# Reshaping a nanobody against a DUF721 protein

The starting design was a 120-residue nanobody that rested its CDR2 and CDR3 loops against a mostly helical surface of a DUF721 domain-containing protein from Schleiferiaceae. Every structure and binding effect described here was predicted by computer, not measured.

Target sequence: MKRKNELSLGEVLQLLKKKYGWGDKMMEVAAKNAWYRILGPVAQNHTINISYERQTLTIHLNSSVLREELWMYKEKLIKAINEEIGQEEIVVKNIVLL

Starting nanobody: QVQLQESGGGLVQAGGSLRLSCAASGSTISSYPFGWYRQAPGKEREFVAGILRLGSTYYADSVKGRFTISRDNDTVYLQMNSLKPEDTAVYYCAADPNILSFGLGKAEYWGQGTQVTVSS

Computed backbone of the complex, before any changes:
Amino acid sequence: MKRKNELSLGEVLQLLKKKYGWGDKMMEVAAKNAWYRILGPVAQNHTINISYERQTLTIHLNSSVLREELWMYKEKLIKAINEEIGQEEIVVKNIVLL
Amino acid sequence: QVQLQESGGGLVQAGGSLRLSCAASGSTISSYPFGWYRQAPGKEREFVAGILRLGSTYYADSVKGRFTISRDNDTVYLQMNSLKPEDTAVYYCAADPNILSFGLGKAEYWGQGTQVTVSS
Repeated sequence: MKRKNELSLGEVLQLLKKKYGWGDKMMEVAAKNAWYRILGPVAQNHTINISYERQTLTIHLNSSVLREELWMYKEKLIKAINEEIGQEEIVVKNIVLL
Repeated sequence: QVQLQESGGGLVQAGGSLRLSCAASGSTISSYPFGWYRQAPGKEREFVAGILRLGSTYYADSVKGRFTISRDNDTVYLQMNSLKPEDTAVYYCAADPNILSFGLGKAEYWGQGTQVTVSS
């Protein structure tokens, strides 16, 4: 007999969002996922560490040249990340590239 | 108008090497990010290697350490060493001014492709 109350990951996340709003952990997961989704192989190849705190996404890169290239795209990158997350509230206000 | 033309494909034995070239025509394309993609019969096109405007390179895990992307003005190269039968595919060169499109295999400009066949 299949369990009647089984929920998908998406359904669980919607219930948590409805009950509690977005907490820091949900914003963190969304911001990190957006980074990897938007930059794909670039992110996979060059991200040493990525953290999120107080609407700031901090990315430690293994290439100083890539850091310089992405810095030129910083405002577009912030916009693209927030669009990928899809919330009306801004989740990422700033990006720090290390 | 931007045009991309691949060359250098062919038949090679496993363990061998090939060097692909992508000649770009167009006054501003030399500053674009470039990428190599490949598509084997019956499979989806997959990313192989990319090079960004300032020279950063990145590779698919399956080719890392064996393939090297490089650029000389309007020509992008893919040096393929230690070739394996699973590297057999049509190889495409691609370019896009927007680095943010590249991660999803989207590009404004694509070449016609060059066949690489690796025999065992």

Residues are numbered sequentially along each chain, without an antibody scheme. The binder's CDR2 stretched from target Glu69 to Asn45 and His46, making hydrogen bonds largely through its backbone. Its CDR3 met target Tyr73, Lys76 and Leu77, while its framework residue Phe47 leaned on target Pro41.

At each step, a script made changes to the baseline, meaning the best design so far. All changes were in the binder.

## Step 1: Leu52→Asn/Arg53→Asp/Gly103→His

Leu52 lay against target Glu69, Arg53 bonded to Glu69 through its backbone and touched target Met72, and Gly103 grazed the target from Ile38 to Pro41. The variant was predicted to bind worse and could not be placed reliably. An aspartate beside the negatively charged Glu69 may have been repelled, though any of the changes could have contributed.

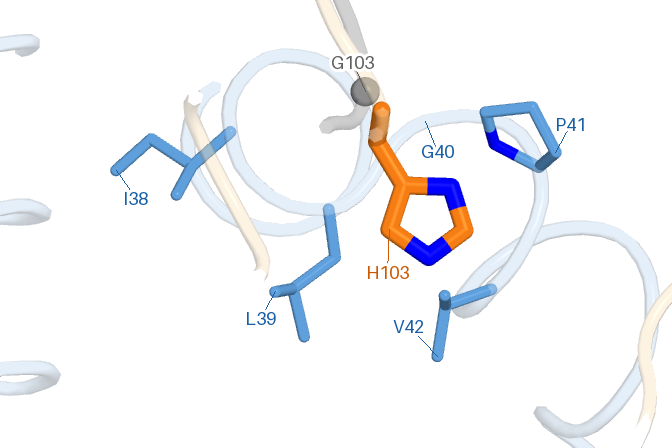
Gly103→His laid onto the baseline's pose, with the old residue in gray, the new in orange and target Ile38 through Val42 in blue. The close-ups each come from a single predicted structure, whose polar contacts are dashed; the text goes by what most predictions agree on, which may be fewer bonds.

## Step 2: Tyr58→Asn/Leu100→Trp

Tyr58 covered target Pro41, Val42 and Asn45, while Leu100 met target Lys76 and Leu77. The predicted effect was neutral, so the baseline stayed. Asn58 kept only Val42, whereas the large Trp100 also reached target Ile38, Tyr73 and Ala80, and new contacts appeared elsewhere. These gains may have offset the loss of the ring at position 58.

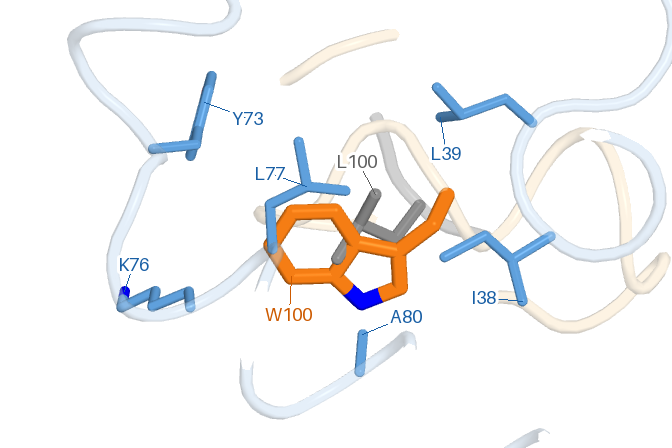
Leu100→Trp with target Ile38, Tyr73, Lys76, Leu77 and Ala80.

## Step 3: Leu52→Tyr/Thr57→Leu

Leu52 sat against target Glu69, and the backbone of Thr57 bonded to target His46. This design was expected to be a weaker binder, and its position on the target was uncertain. Both replacements were larger, so they may have crowded a loop that needed to lie close for its backbone to bond.

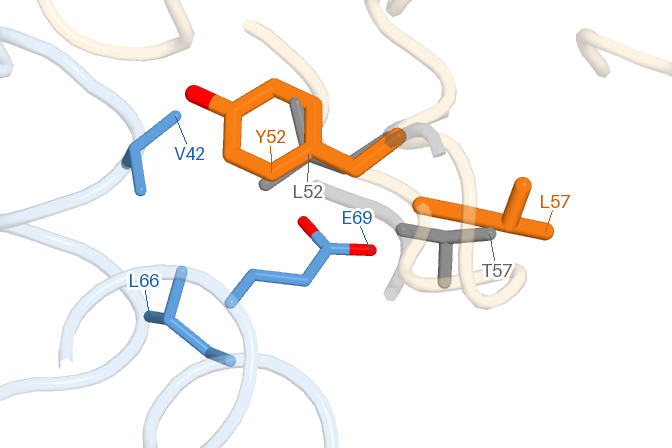
Leu52→Tyr/Thr57→Leu with target Val42, Leu66 and Glu69.

## Step 4: Leu54→Gln/Tyr58→Arg/Pro97→Asn

Leu54 touched target Val65, Glu68 and Glu69, Tyr58 covered the patch around target Pro41, and the backbone of Pro97 bonded to target Tyr73. The predicted effect was strongly negative. No dependable complex emerged, but putting polar or charged groups in place of CDR2's packing side chains was a plausible cause.

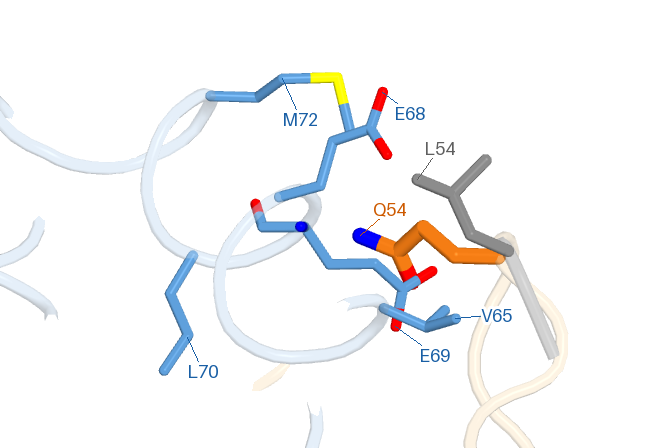
Leu54→Gln laid onto the baseline's pose, with target Val65, Glu68 and Glu69.

## Step 5: Tyr58→Leu/Pro97→Phe

Tyr58 laid its ring across target Pro41, Val42 and Asn45, and Pro97 offered a backbone hydrogen bond to target Tyr73. The result was predicted to bind worse, with no clear placement. Leucine may have been a poor substitute for a flat ring, or phenylalanine too bulky at position 97.

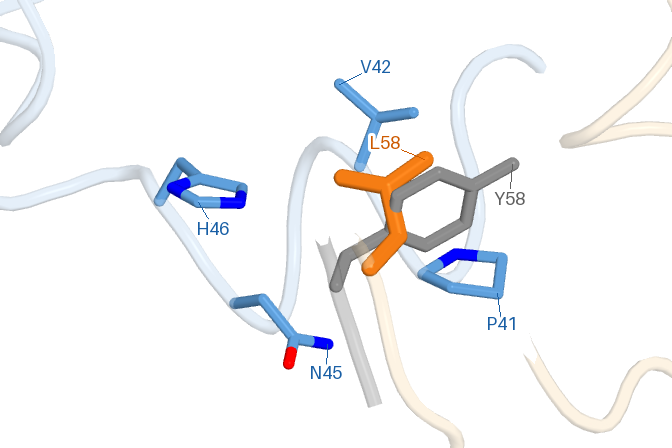
Tyr58→Leu with target Pro41, Val42, Asn45 and His46.

## Step 6: Arg53→Asn/Tyr58→Arg

Arg53 contacted target Glu69 and Met72, while Tyr58 rested on target Pro41, Val42 and Asn45. A much weaker binder was expected, and the complex was left unresolved. As in step 4, a large loss accompanied Arg58, suggesting that a charge was costly against nonpolar proline and valine, although that change was never tested alone.

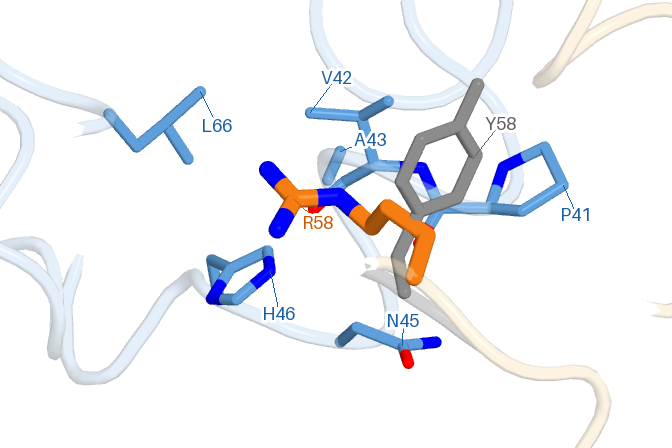
Tyr58→Arg laid onto the baseline's pose, with target Pro41, Val42, Asn45 and His46.

## Step 7: Gly55→Val/Tyr58→Phe

Gly55 brushed target Val65 and Glu69, and Tyr58 sat on the patch around target Pro41. The pair had a negative predicted effect and gave no trustworthy binding geometry. Phenylalanine preserves the ring, so valine was the likelier problem: glycine allows tight turns that a branched side chain resists.

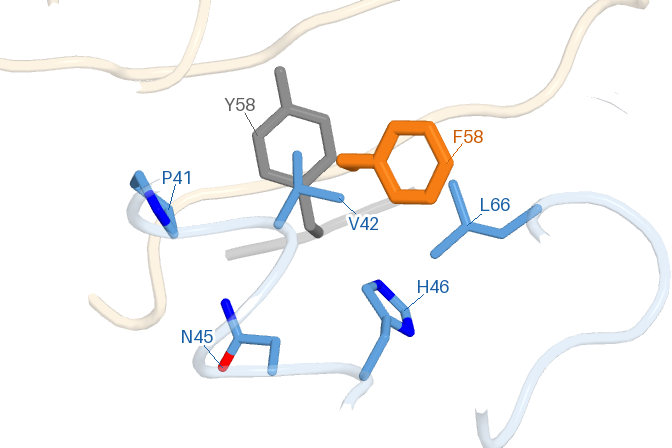
Tyr58→Phe with target Pro41, Val42, Asn45, His46 and Leu66.

## Step 8: Arg53→Ser/Ser56→Met/Gly103→Thr

Arg53 met target Glu69 and Met72, Ser56 bonded to the backbone of target Leu66, and Gly103 lay near target Leu39. This variant was predicted to bind worse. Its contacts could not be assigned with confidence, but methionine lacks serine's hydroxyl, and losing that small polar anchor may have mattered.

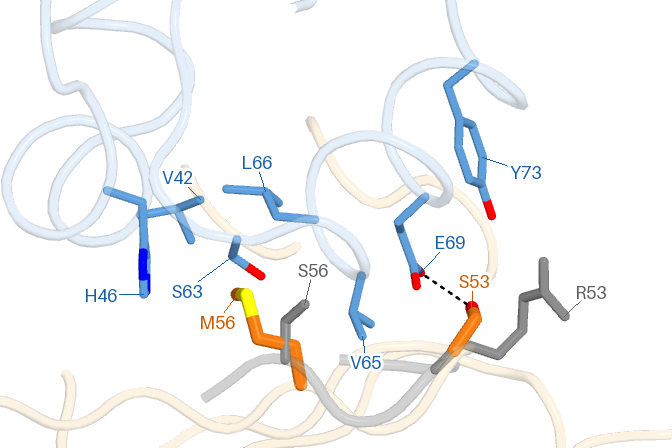
Arg53→Ser/Ser56→Met with target residues including Val65, Leu66 and Glu69.

## Step 9: Tyr58→Phe/Gly103→Leu

Tyr58 covered target Pro41, Val42 and Asn45, while Gly103 only skimmed the target from Ile38 to Pro41. The design was predicted to bind better and became the baseline.

Phe58 kept the ring's contacts, Leu103 settled against target Leu39, Pro41 and Val42, and binder Ser56 gained hydrogen bonding to target Glu69. Leucine probably helped by covering a hydrophobic patch that glycine could hardly reach, though Phe58 may have shared in the gain.

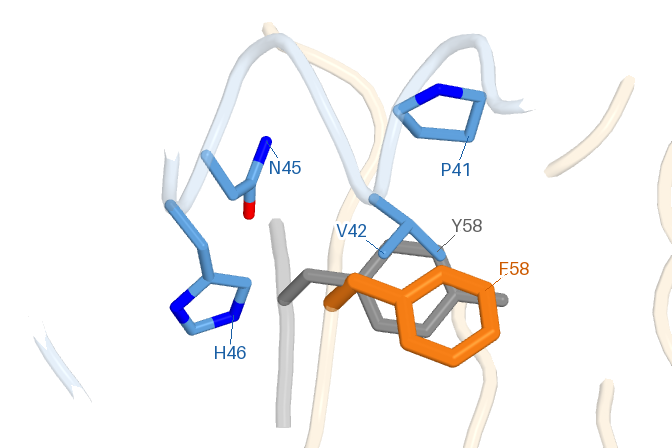
Tyr58→Phe with target Pro41, Val42, Asn45 and His46.

## Step 10: Leu54→Arg/Ser101→Lys

Leu54 lay against target Glu68 and Glu69, and Ser101 had no lasting contact. The predicted effect was sharply negative, and the binder found no convincing position. Although arginine can pair with glutamate, here it sat directly beside the binder's Arg53, and the adjacent charges may have disturbed the loop.

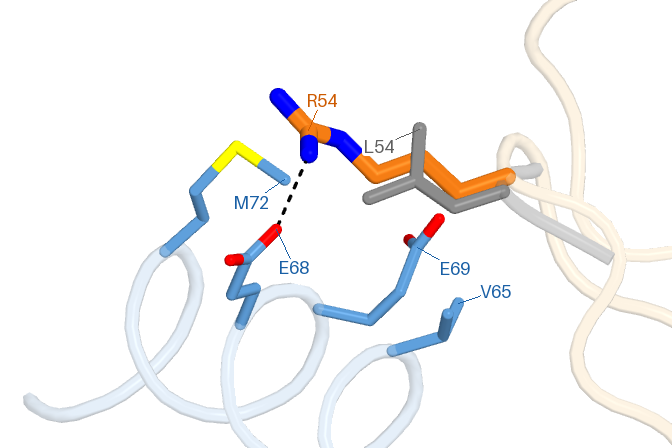
Leu54→Arg with target Val65, Glu68, Glu69 and Met72.

## Step 11: Arg53→Pro/Pro97→Leu

Both original residues bonded through their backbones, Arg53 to target Glu69 and Pro97 to target Tyr73. Predicted binding was about the same, and the pair was not kept. Pro53, with no backbone NH to donate, lost its bond, while Leu97 retained the one to Tyr73. Neither original side chain appeared essential.

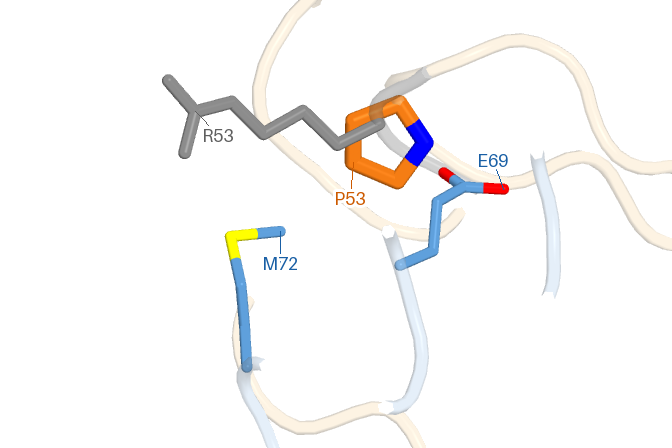
Arg53→Pro with target Glu69 and Met72.

## Step 12: Thr28→Gly/Asn98→Asp

Thr28, in CDR1, made no consistent contact, and Asn98 lightly touched target Tyr73 and Lys76. Expected to be a stronger binder, this variant became the baseline. Asp98 formed a salt bridge with Lys76, while Gly28 stayed out of the interface. The new charge pair was the likelier explanation, though it was not tested separately.

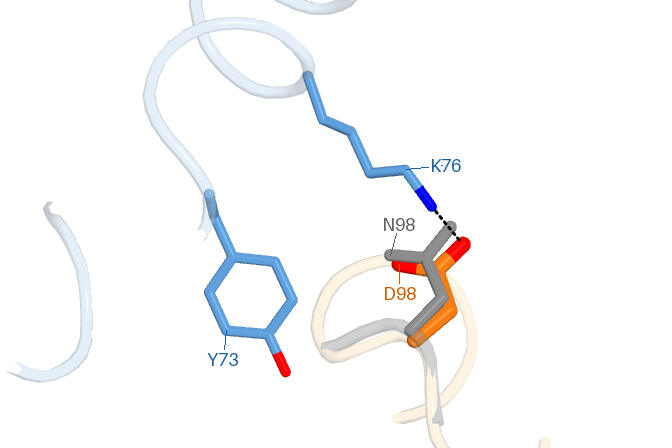
Asn98→Asp with target Tyr73 and Lys76.

## Step 13: Arg53→Pro/Ile99→Leu/Leu104→Arg

The backbone of Arg53 bonded to target Glu69, Ile99 leaned on target Tyr73, and Leu104 had no regular partner. The predicted effect was positive, and all three changes were carried forward.

Leu99 still met Tyr73, Pro53 only grazed Glu69, and Arg104 made no stable contact. Binder Leu100 also lost its packing against target Lys76, so the contacts did not explain the gain.

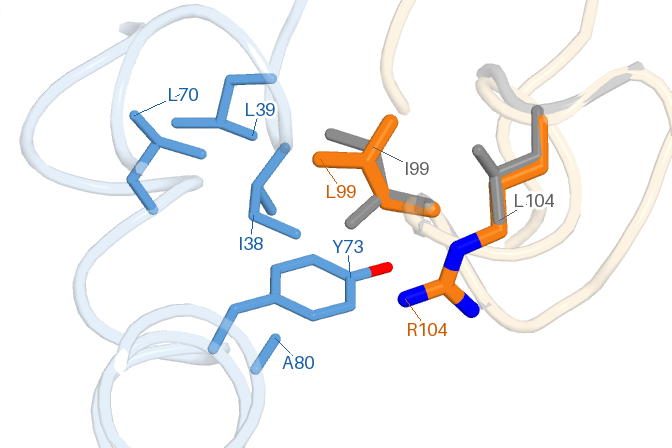
Ile99→Leu/Leu104→Arg with target Ile38, Leu39, Leu70, Tyr73 and Ala80.

## Step 14: Ser31→Lys/Pro33→Asn/Leu54→Arg

Ser31 lay outside the interface, Pro33 brushed target Tyr73, and Leu54 rested on target Glu68 and Glu69. The variant was predicted to bind about as well as the baseline, which stayed. Arg54 formed a salt bridge with Glu68 and kept the Glu69 contacts, while the other changes added none. The bridge may only have repaid the cost of drawing charges out of water.

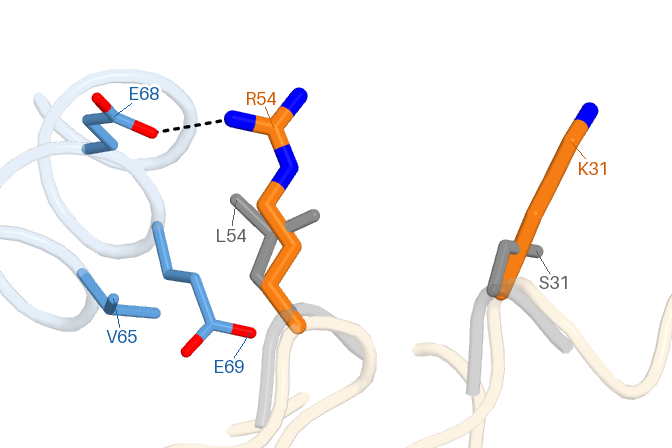
Ser31→Lys/Leu54→Arg with target Val65, Glu68 and Glu69.

## Step 15: Leu54→Arg/Ser101→Lys

Leu54 still touched target Glu68 and Glu69, and Ser101 still lacked a steady partner. The predicted effect was neutral, and the changes were dropped. Arg54 again paired with Glu68, while Lys101 stayed unengaged.

The same pair had been strongly unfavorable in step 10, so its effect depended on the rest of the binder. Having Pro53 instead of a neighboring arginine may have helped, but other positions had changed too.

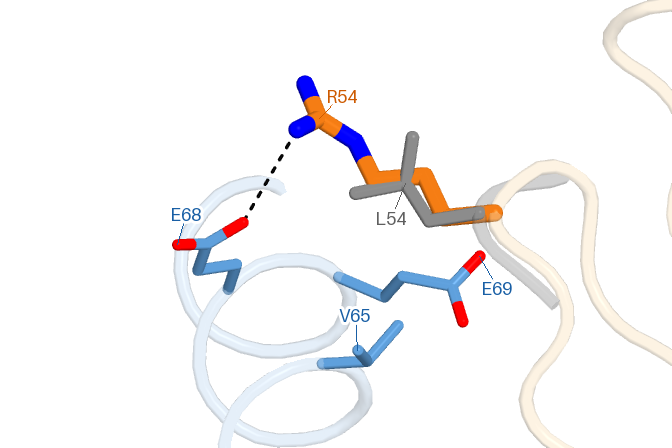
Leu54→Arg with target Val65, Glu68 and Glu69.

## Step 16: Ser31→Lys/Pro97→Leu/Phe102→Leu

Of these residues, only Pro97 held a steady contact, its backbone bond to target Tyr73. The new design was predicted to bind better and took over as the baseline. Leu97 kept that bond, and neither Lys31 nor Leu102 engaged the target, leaving the gain unexplained by the contacts.

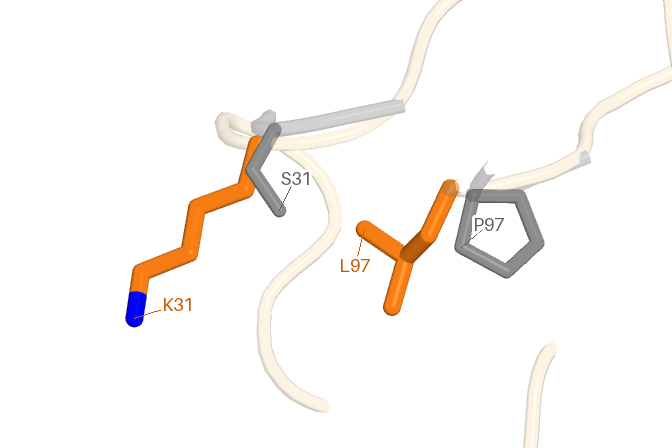
Ser31→Lys/Pro97→Leu, with no target residue close enough to be drawn.

## Step 17: Leu52→Pro/Leu54→Val/Leu99→Phe

Leu52 and Leu54 both pressed on target Glu69, Leu54 also touched target Glu68, and Leu99 met target Tyr73. The variant was expected to be a far weaker binder.

The nanobody shifted on the target. Pro52 touched target Val65 and Glu69, Val54 merely grazed Val65, and Phe99 moved to target Leu66 and Glu69. Binder Ser56 lost its hold on Leu66, and binder Phe47 slid from target Pro41 to Val42. The new packing apparently could not replace the lost CDR2 hydrogen bonds.

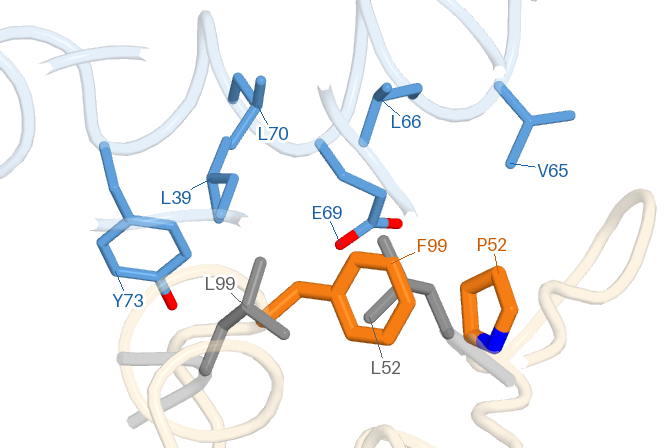
Leu52→Pro/Leu99→Phe with target Val65, Leu66, Glu69 and Tyr73.

## Step 18: Pro33→Asn/Ser101→Asn

Pro33 made glancing contact with target Tyr73, and Ser101 made none that persisted. Predicted binding was essentially unchanged, so the baseline remained. Asn33 and the backbone of binder Leu99 both gained hydrogen bonds to Tyr73, perhaps only replacing bonds otherwise made with water.

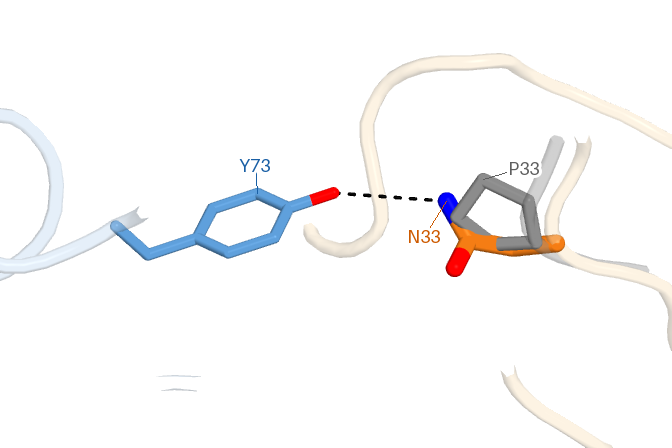
Pro33→Asn with target Tyr73.

## Step 19: Leu52→Asn/Pro53→Lys/Leu103→Val

Leu52 rested on target Glu69, Pro53 skimmed it, and Leu103 covered target Leu39, Pro41 and Val42. The combination was predicted to bind much worse and had no reliable placement. A polar residue at position 52 and a shorter one at 103 may have loosened the packing of both loops at once.

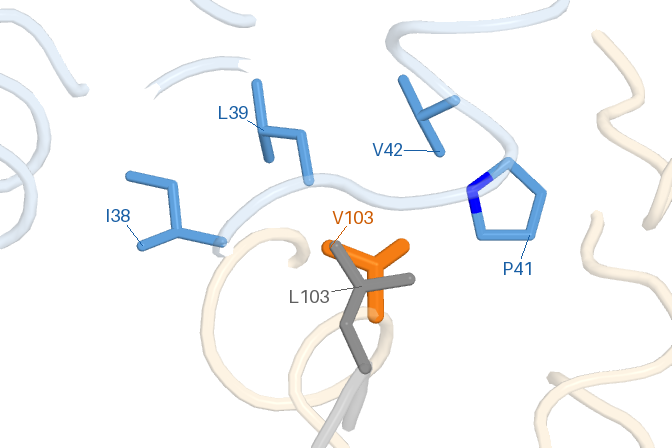
Leu103→Val with target Ile38, Leu39, Pro41 and Val42.

## The final design

The best design came from step 16. It was predicted to bind far better than the start, with a confidently modelled interface. It combined Tyr58→Phe/Gly103→Leu, Thr28→Gly/Asn98→Asp, Arg53→Pro/Ile99→Leu/Leu104→Arg and Ser31→Lys/Pro97→Leu/Phe102→Leu.

Final nanobody: QVQLQESGGGLVQAGGSLRLSCAASGSGISKYPFGWYRQAPGKEREFVAGILPLGSTFYADSVKGRFTISRDNDTVYLQMNSLKPEDTAVYYCAADLDLLSLLRGKAEYWGQGTQVTVSS

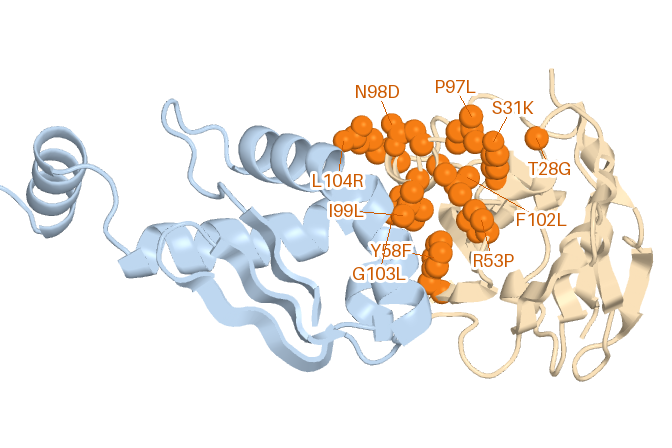
The final complex, with the target in pale blue, the binder in pale orange and the side chains that differ from the start as orange spheres.

## What this target wants from a binder

The predictions favored nonpolar cover over target Leu39, Pro41 and Val42, supplied by the binder's Phe47, an aromatic ring at position 58 and leucine at 103. Around target Leu66, Glu68 and Glu69, they favored a close-fitting CDR2, with leucines at 52 and 54, glycine at 55 and a small hydrogen-bonding serine at 56. The backbone at binder positions 57 and 59 secured that loop to target His46 and Asn45. In CDR3, the preferred arrangement was an aspartate at 98 facing target Lys76, with an aliphatic side chain at 99 and the backbone of 97 meeting target Tyr73.

The predictions argued against arginine at binder position 58, bulkier residues at 55 through 57, and replacing Leu52, although each warning came from combined changes. Extra polar contacts from binder positions 33 and 54 brought no clear predicted benefit, and arginine at 54 was tolerated only in the later baseline. Overall, the favored binder preserved CDR2's fit while adding hydrophobic cover and a complementary charge from CDR3.